An arginine on a helix of the target, cytosine deaminase, lay at the centre of the site addressed by an 89-residue minibinder. All structures and binding outcomes described here were predicted by computation, and none came from an assay.

Target sequence: MDDSKGLALAFEEAKISYDEGGVPIGAALIAADGKVLGRGRNMRVQSSNPILHGETSCLQNAGRLPSSAYKGSTMYTTLSPCDMCTGACILYGIARVVIGENKTFLGGEAYLRQRGVEVVVLDSAECRGLMERFIAEKPEVWNEDIGVEERVYSREGVEAPSV

Starting binder sequence: GLAGMSNEELIKALKEIMNAFFKVAWETQREIDREIRELEREAKKSKDPEPLKKMIKFLEKLRYEIDDSTSEVQKEGLKIIEKLRKEDQ

A model of the two together, with the target as the first chain:
Amino acid sequence: MDDSKGLALAFEEAKISYDEGGVPIGAALIAADGKVLGRGRNMRVQSSNPILHGETSCLQNAGRLPSSAYKGSTMYTTLSPCDMCTGACILYGIARVVIGENKTFLGGEAYLRQRGVEVVVLDSAECRGLMERFIAEKPEVWNEDIGVEERVYSREGVEAPSV
Amino acid sequence: GLAGMSNEELIKALKEIMNAFFKVAWETQREIDREIRELEREAKKSKDPEPLKKMIKFLEKLRYEIDDSTSEVQKEGLKIIEKLRKEDQ
Repeated sequence: MDDSKGLALAFEEAKISYDEGGVPIGAALIAADGKVLGRGRNMRVQSSNPILHGETSCLQNAGRLPSSAYKGSTMYTTLSPCDMCTGACILYGIARVVIGENKTFLGGEAYLRQRGVEVVVLDSAECRGLMERFIAEKPEVWNEDIGVEERVYSREGVEAPSV
Repeated sequence: GLAGMSNEELIKALKEIMNAFFKVAWETQREIDREIRELEREAKKSKDPEPLKKMIKFLEKLRYEIDDSTSEVQKEGLKIIEKLRKEDQ
């Protein structure tokens, strides 16, 4: 499957999540022969589920698969994967991870590469723009999703970004 | 030396070198992440957080530069590996 088409599937899921009020991160898992094995989006808000990031939601929706199904597969994701999703991609032997953008968050790309996973960053303006918009609108939800224990900054001696 | 090695032996050697670089890059990014978290905690307490915020921005930039380097190494290394495999066909 062409990488721009695979990312477009992931971005469609990100837009759906955004429209639902959730974290706008989407993913699609594509087999070596180009078959769509699954699609998913971050469901933190929609399902009150901190484990269902875009990639893990995608894996859940792909369902029960034999290990051979992941051989030569590609995970398309709109945003650089966190430690949890990085581990899931490694665990199942996903061959390639294609990332929409890594400017709003930079996750486990070096570790993926160290573990033999090919990592491609497409630097999609659409993926970045949607994430920047969400972060500006709902910074506290984003902080929750990346495991930050600190509260969103206020104006008490530290200038918060204008939102 | 690398002279006299088969293409499969060359591919293995190149992968080992690349993986060593990726390991150092990942370990460095982990250390940067720890330092940023500590600086963020200190900035929250500080009456003048601007110097700490500048240091955070510098470390974030460095984190991204390391990632760009690993991306380039993987891209170039995979091109060489692909070429060597085609030579064996």

That arginine, target Arg113, formed a salt bridge with Asp67 and hydrogen bonds with Thr70, Ser71 and Gln74, all on binder helix 2. From helix 1, Phe22 rested against target Arg113 and Gln114, and Trp26 against target Ala110 and Tyr111. Each mutant was made from and compared with the template, meaning the best design at that point.

## N19Q

With N19Q in helix 1, affinity for the target was predicted to decrease. Asn19 had only grazed target Arg113 and Gln114, whereas the longer glutamine hydrogen-bonded to the Gln114 backbone. The added bond did not explain the decline.

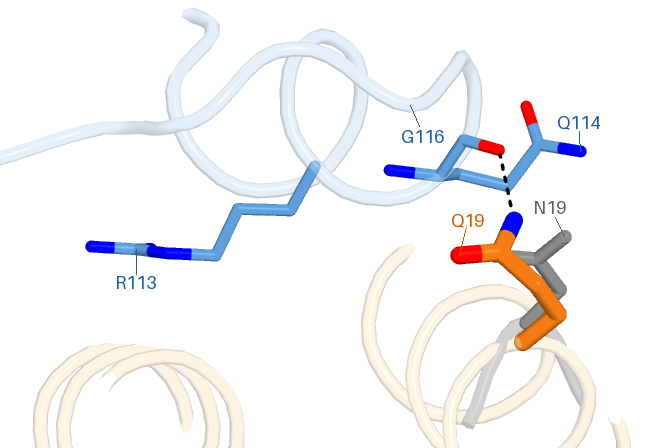
N19Q, with the old side chain in gray, the new one in orange, and target Arg113, Gln114 and Gly116 in blue. Dashes in these pictures mark polar contacts in a single prediction; the text goes by what most predictions agree on, which may be fewer bonds.

## R63W

R63W in helix 2 was predicted to be highly detrimental to binding relative to the template. Arg63 had lain against target Leu106 and hydrogen-bonded to its backbone, but the mutant could not be placed reliably. The bulky, rigid indole may have fitted poorly beside this loop.

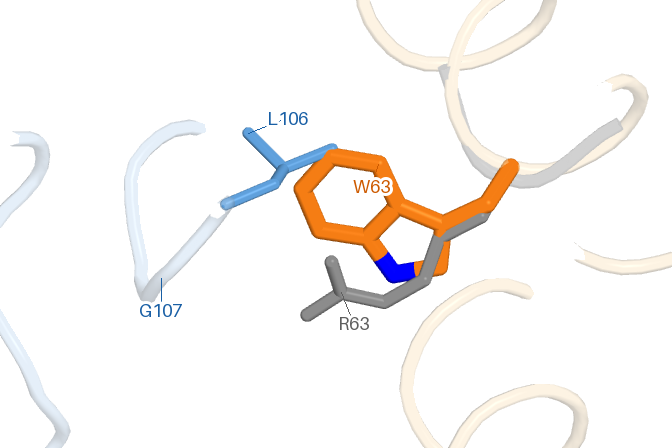
R63W laid onto the earlier design's pose, beside target Leu106 and Gly107.

## E60D

Predicted affinity after E60D in helix 2 stood above that of the template. Glu60 had made no consistent target contact, and the shorter aspartate only brushed target Arg155. Their opposite charges were compatible, although so light a contact offered little explanation. E60D was carried forward.

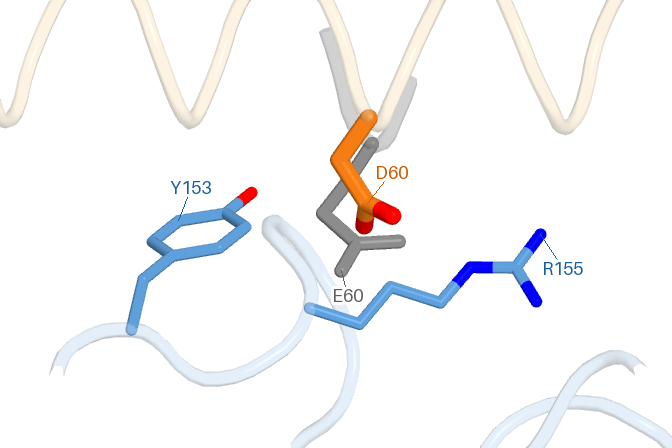
E60D near target Tyr153 and Arg155.

## Q74E

As a result of Q74E in helix 2, computed affinity fell sharply. Gln74 had rested against target Arg113 and Glu118, hydrogen-bonding to Arg113 and the backbone of Val117 and Val119. Glutamate formed a salt bridge with Arg113 but lost the backbone bonds. It lacks the amide's hydrogen-bond donor, and its charge probably suited the vicinity of Glu118 poorly.

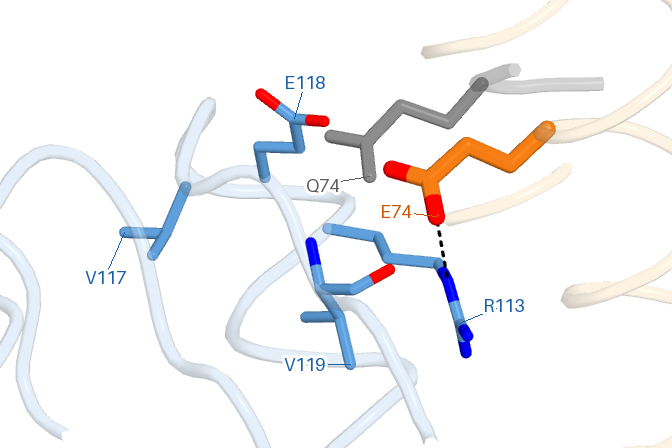
Q74E with target Arg113, Val117, Glu118 and Val119.

## R63K

With R63K, affinity was expected to decrease greatly. Lysine preserved the positive charge, the packing against target Leu106 and the bond to its backbone, so the contacts did not account for the loss. Arginine's flat guanidinium group may have mattered beyond its charge.

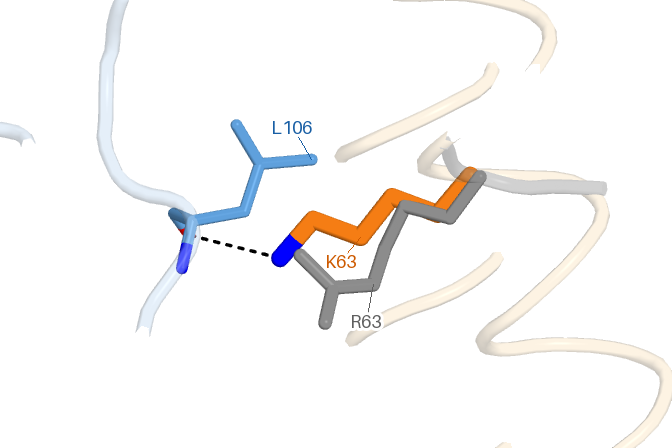
R63K beside target Leu106.

## R37V

R37V in helix 1 was modelled as detrimental to binding. Arg37 had skimmed target Ile146, Gly147 and Val148, while valine made no lasting contact. Its shorter reach, or the lower helix propensity of a beta-branched residue, could have been responsible.

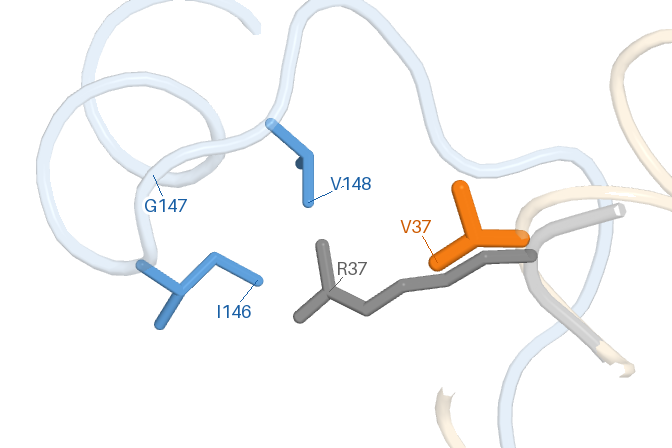
R37V near target Ile146, Gly147 and Val148.

## R63H

Computed affinity after R63H stood far below that of the template. Histidine stayed against target Leu106 but lost the backbone hydrogen bond. Because lysine had kept that bond and also fared badly, arginine's particular reach and shape were the more plausible requirement.

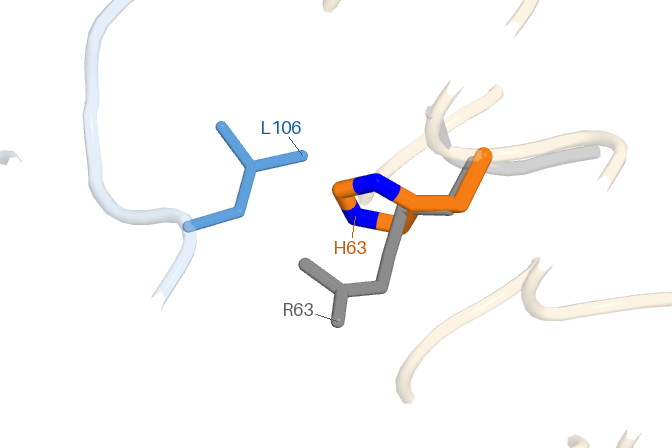
R63H next to target Leu106.

## D60P

As a result of D60P, predicted affinity decreased. A glancing contact with target Arg155 gave way to one with Val152. Elsewhere, binder Gln29, Ile36 and Arg37 gained contacts, while Lys23, Trp26 and Asp67 lost packing against target Gln114, Gly108 and Glu109, respectively. Proline, which lacks a backbone NH, may have distorted helix 2 and shifted the interface.

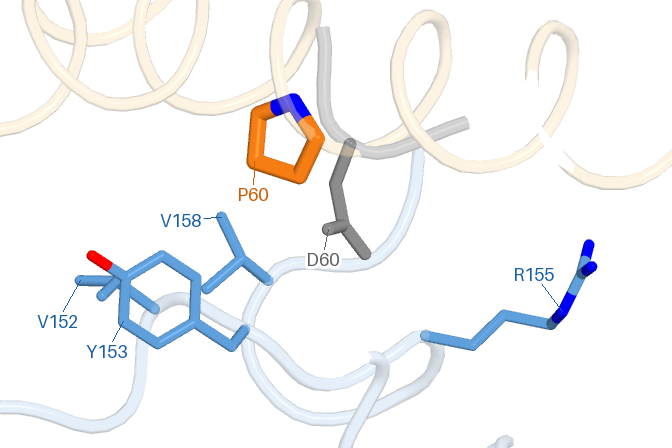
D60P with target Val152, Tyr153, Arg155 and Val158.

## K23H

With K23H in helix 1, affinity was predicted to drop. Lys23 had leaned on target Gln114, which histidine scarcely reached. The long, flexible lysine chain probably followed this surface better than a compact ring.

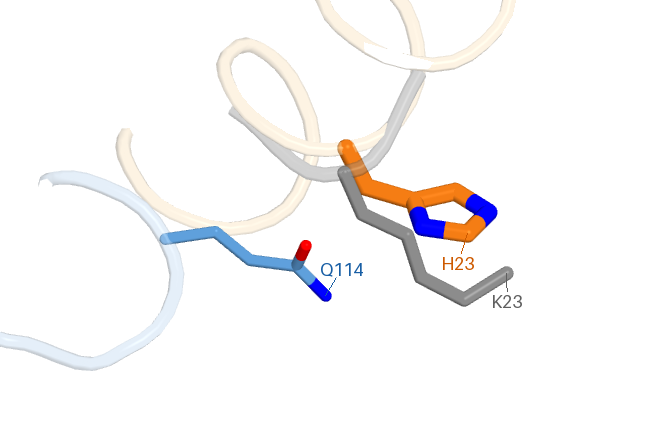
K23H beside target Gln114.

## Q74S

Q74S was predicted to be severely detrimental to binding relative to the template. No dependable binding arrangement emerged. Serine was presumably too short to bridge target Arg113 and the backbone of Val117 and Val119 as glutamine had.

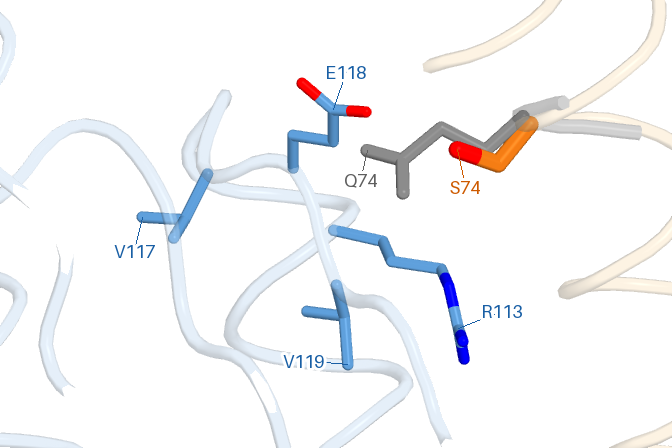
Q74S superimposed on the earlier design's pose, with target Arg113, Val117, Glu118 and Val119.

## E40K

Modelled affinity after E40K in helix 1 stood below that of the template. Lysine retained the glutamate's contact with target Val152 and added a hydrogen bond to the backbone of target Glu150. Placing a positive charge near target Arg151 may have outweighed that bond.

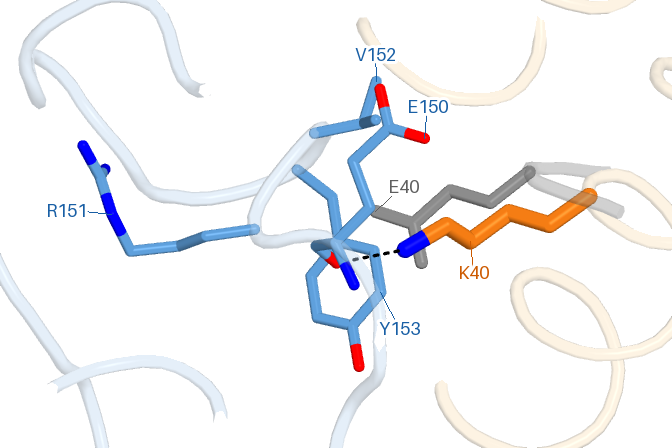
E40K with target Glu150, Arg151, Val152 and Tyr153.

## D33E

As a result of D33E in helix 1, predicted affinity increased. Neither side chain contacted the target steadily, suggesting an indirect effect. Binder Arg37 gained a hydrogen bond to the backbone of target Gly147, and binder Glu40 settled against target Arg151. Arg37 also approached the like-charged Arg151, a repulsion that the longer acid might have eased. D33E joined E60D in the template.

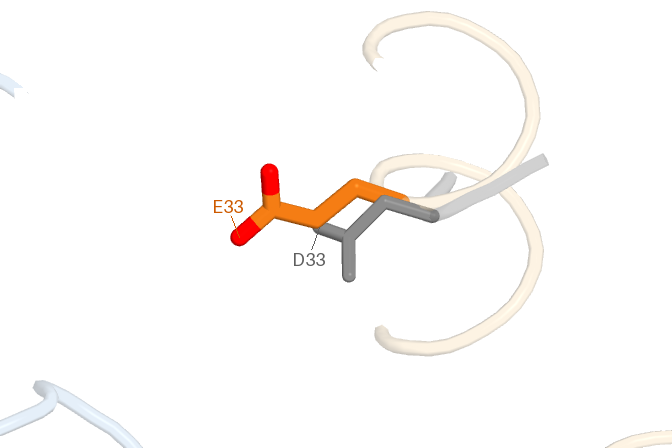
D33E, with no target residue close enough to be drawn.

## D67Y

With D67Y in helix 2, affinity was expected to fall steeply. Asp67 had fitted against target Leu106 and Glu109 while pairing with Arg113, and the mutant had no reliable placement on the target. Either the missing negative charge or the bulk of the ring could have been the cause.

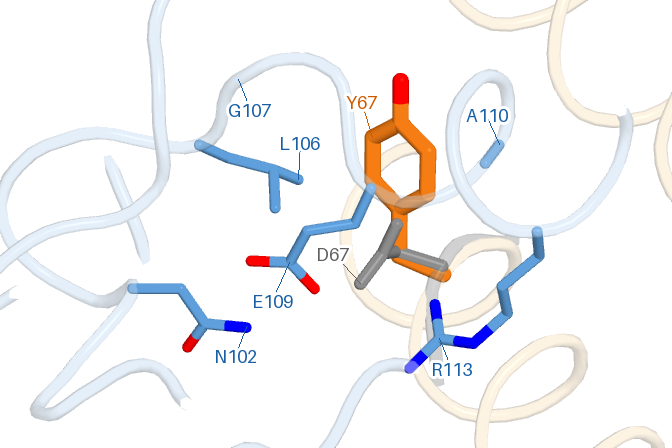
D67Y among target Asn102, Leu106, Glu109 and Arg113.

## F22Y

F22Y in helix 1 was modelled as strongly detrimental to binding. Tyrosine covered target Arg113 and Gln114 as phenylalanine had, although binder Arg37 lost its bond to the backbone of target Gly147. These contacts hardly explained so large a decline. One possibility was a cost for burying the added hydroxyl without a partner.

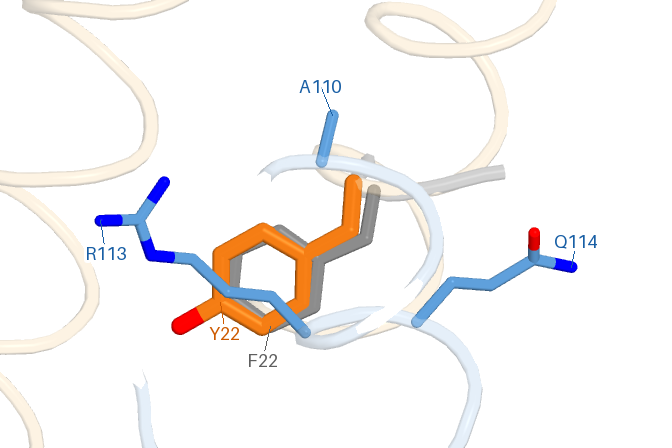
F22Y with target Ala110, Arg113 and Gln114.

## Y64H

Predicted affinity after Y64H in helix 2 stood above that of the template. Tyr64 had touched target Asn102, Lys103, Leu106 and Arg155 and hydrogen-bonded to the backbone of Asn102 and Lys103. Histidine kept only the Asn102 bond and the Leu106 packing.

Elsewhere, binder Glu40 gained packing against target Val152, binder Arg30 lost a salt bridge with target Asp83, and binder Arg63 lost its bond to the Leu106 backbone. The sparser contacts did not explain the gain, though the smaller ring may have sat more easily against the loop. Y64H was carried forward.

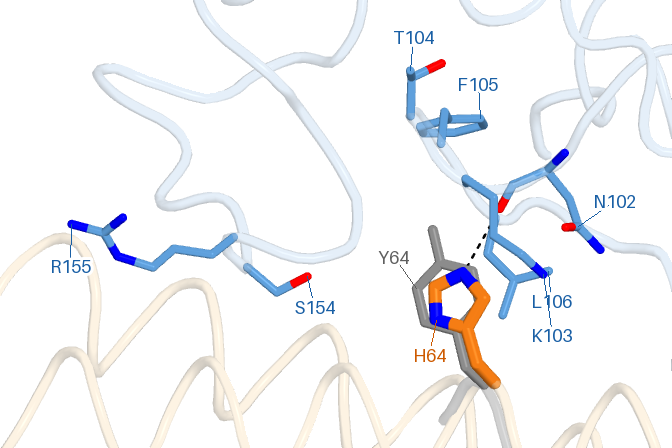
Y64H with target Asn102 through Leu106, Ser154 and Arg155.

## Q74Y

As a result of Q74Y, computed affinity decreased greatly. Tyrosine still lay against target Arg113 and Glu118 but made none of glutamine's hydrogen bonds, and binder Thr70 lost its bond to Arg113. New bonds from binder Asp60 and Asp67 to the target did not appear to compensate. As with glutamate and serine, the missing amide was the likely cause.

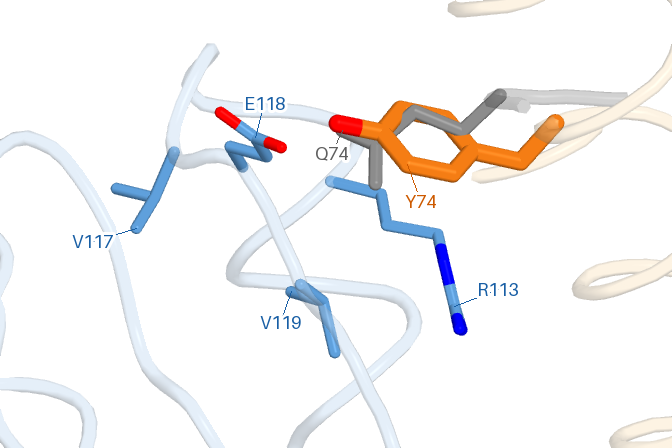
Q74Y beside target Arg113, Val117, Glu118 and Val119.

## Final design and target preferences

The best design combined D33E, E60D and Y64H. It was predicted to bind far better than the starting design, and its interface was modelled with confidence.

Final binder sequence: GLAGMSNEELIKALKEIMNAFFKVAWETQREIEREIRELEREAKKSKDPEPLKKMIKFLDKLRHEIDDSTSEVQKEGLKIIEKLRKEDQ

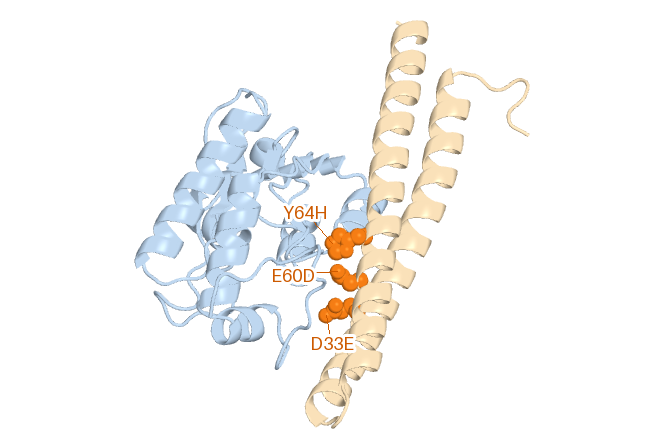
The final complex, with the target in pale blue, the binder in pale orange and the side chains that differ from the start as orange spheres.

The predictions favored a polar network around target Arg113, built from binder Asp67, Thr70, Ser71 and Gln74. Position 67 suited a small acid, and position 74 an amide long enough to reach the target's strand backbone. Binder Phe22 and Lys23 supplied a nonpolar ring and a flexible chain against target Gln114. Binder Trp26 and Leu78 added packing, although they, like Thr70 and Ser71, were never varied.

Beside target Leu106, the predictions favored arginine at binder position 63, even though its backbone bond appeared dispensable, and histidine over tyrosine at 64. Toward the target's C-terminal loop they favored binder Arg37, Asp60, Glu33 and Glu40, with both glutamates forming salt bridges to target Arg151 in the final model.

The substitutions most disfavored were those tried at binder Phe22, Arg63, Asp67 and Gln74, including conservative ones. Proline at 60 and charge reversal at 40 were also best avoided, and an extra hydrogen bond, as at 19 or 40, did not by itself improve predicted binding.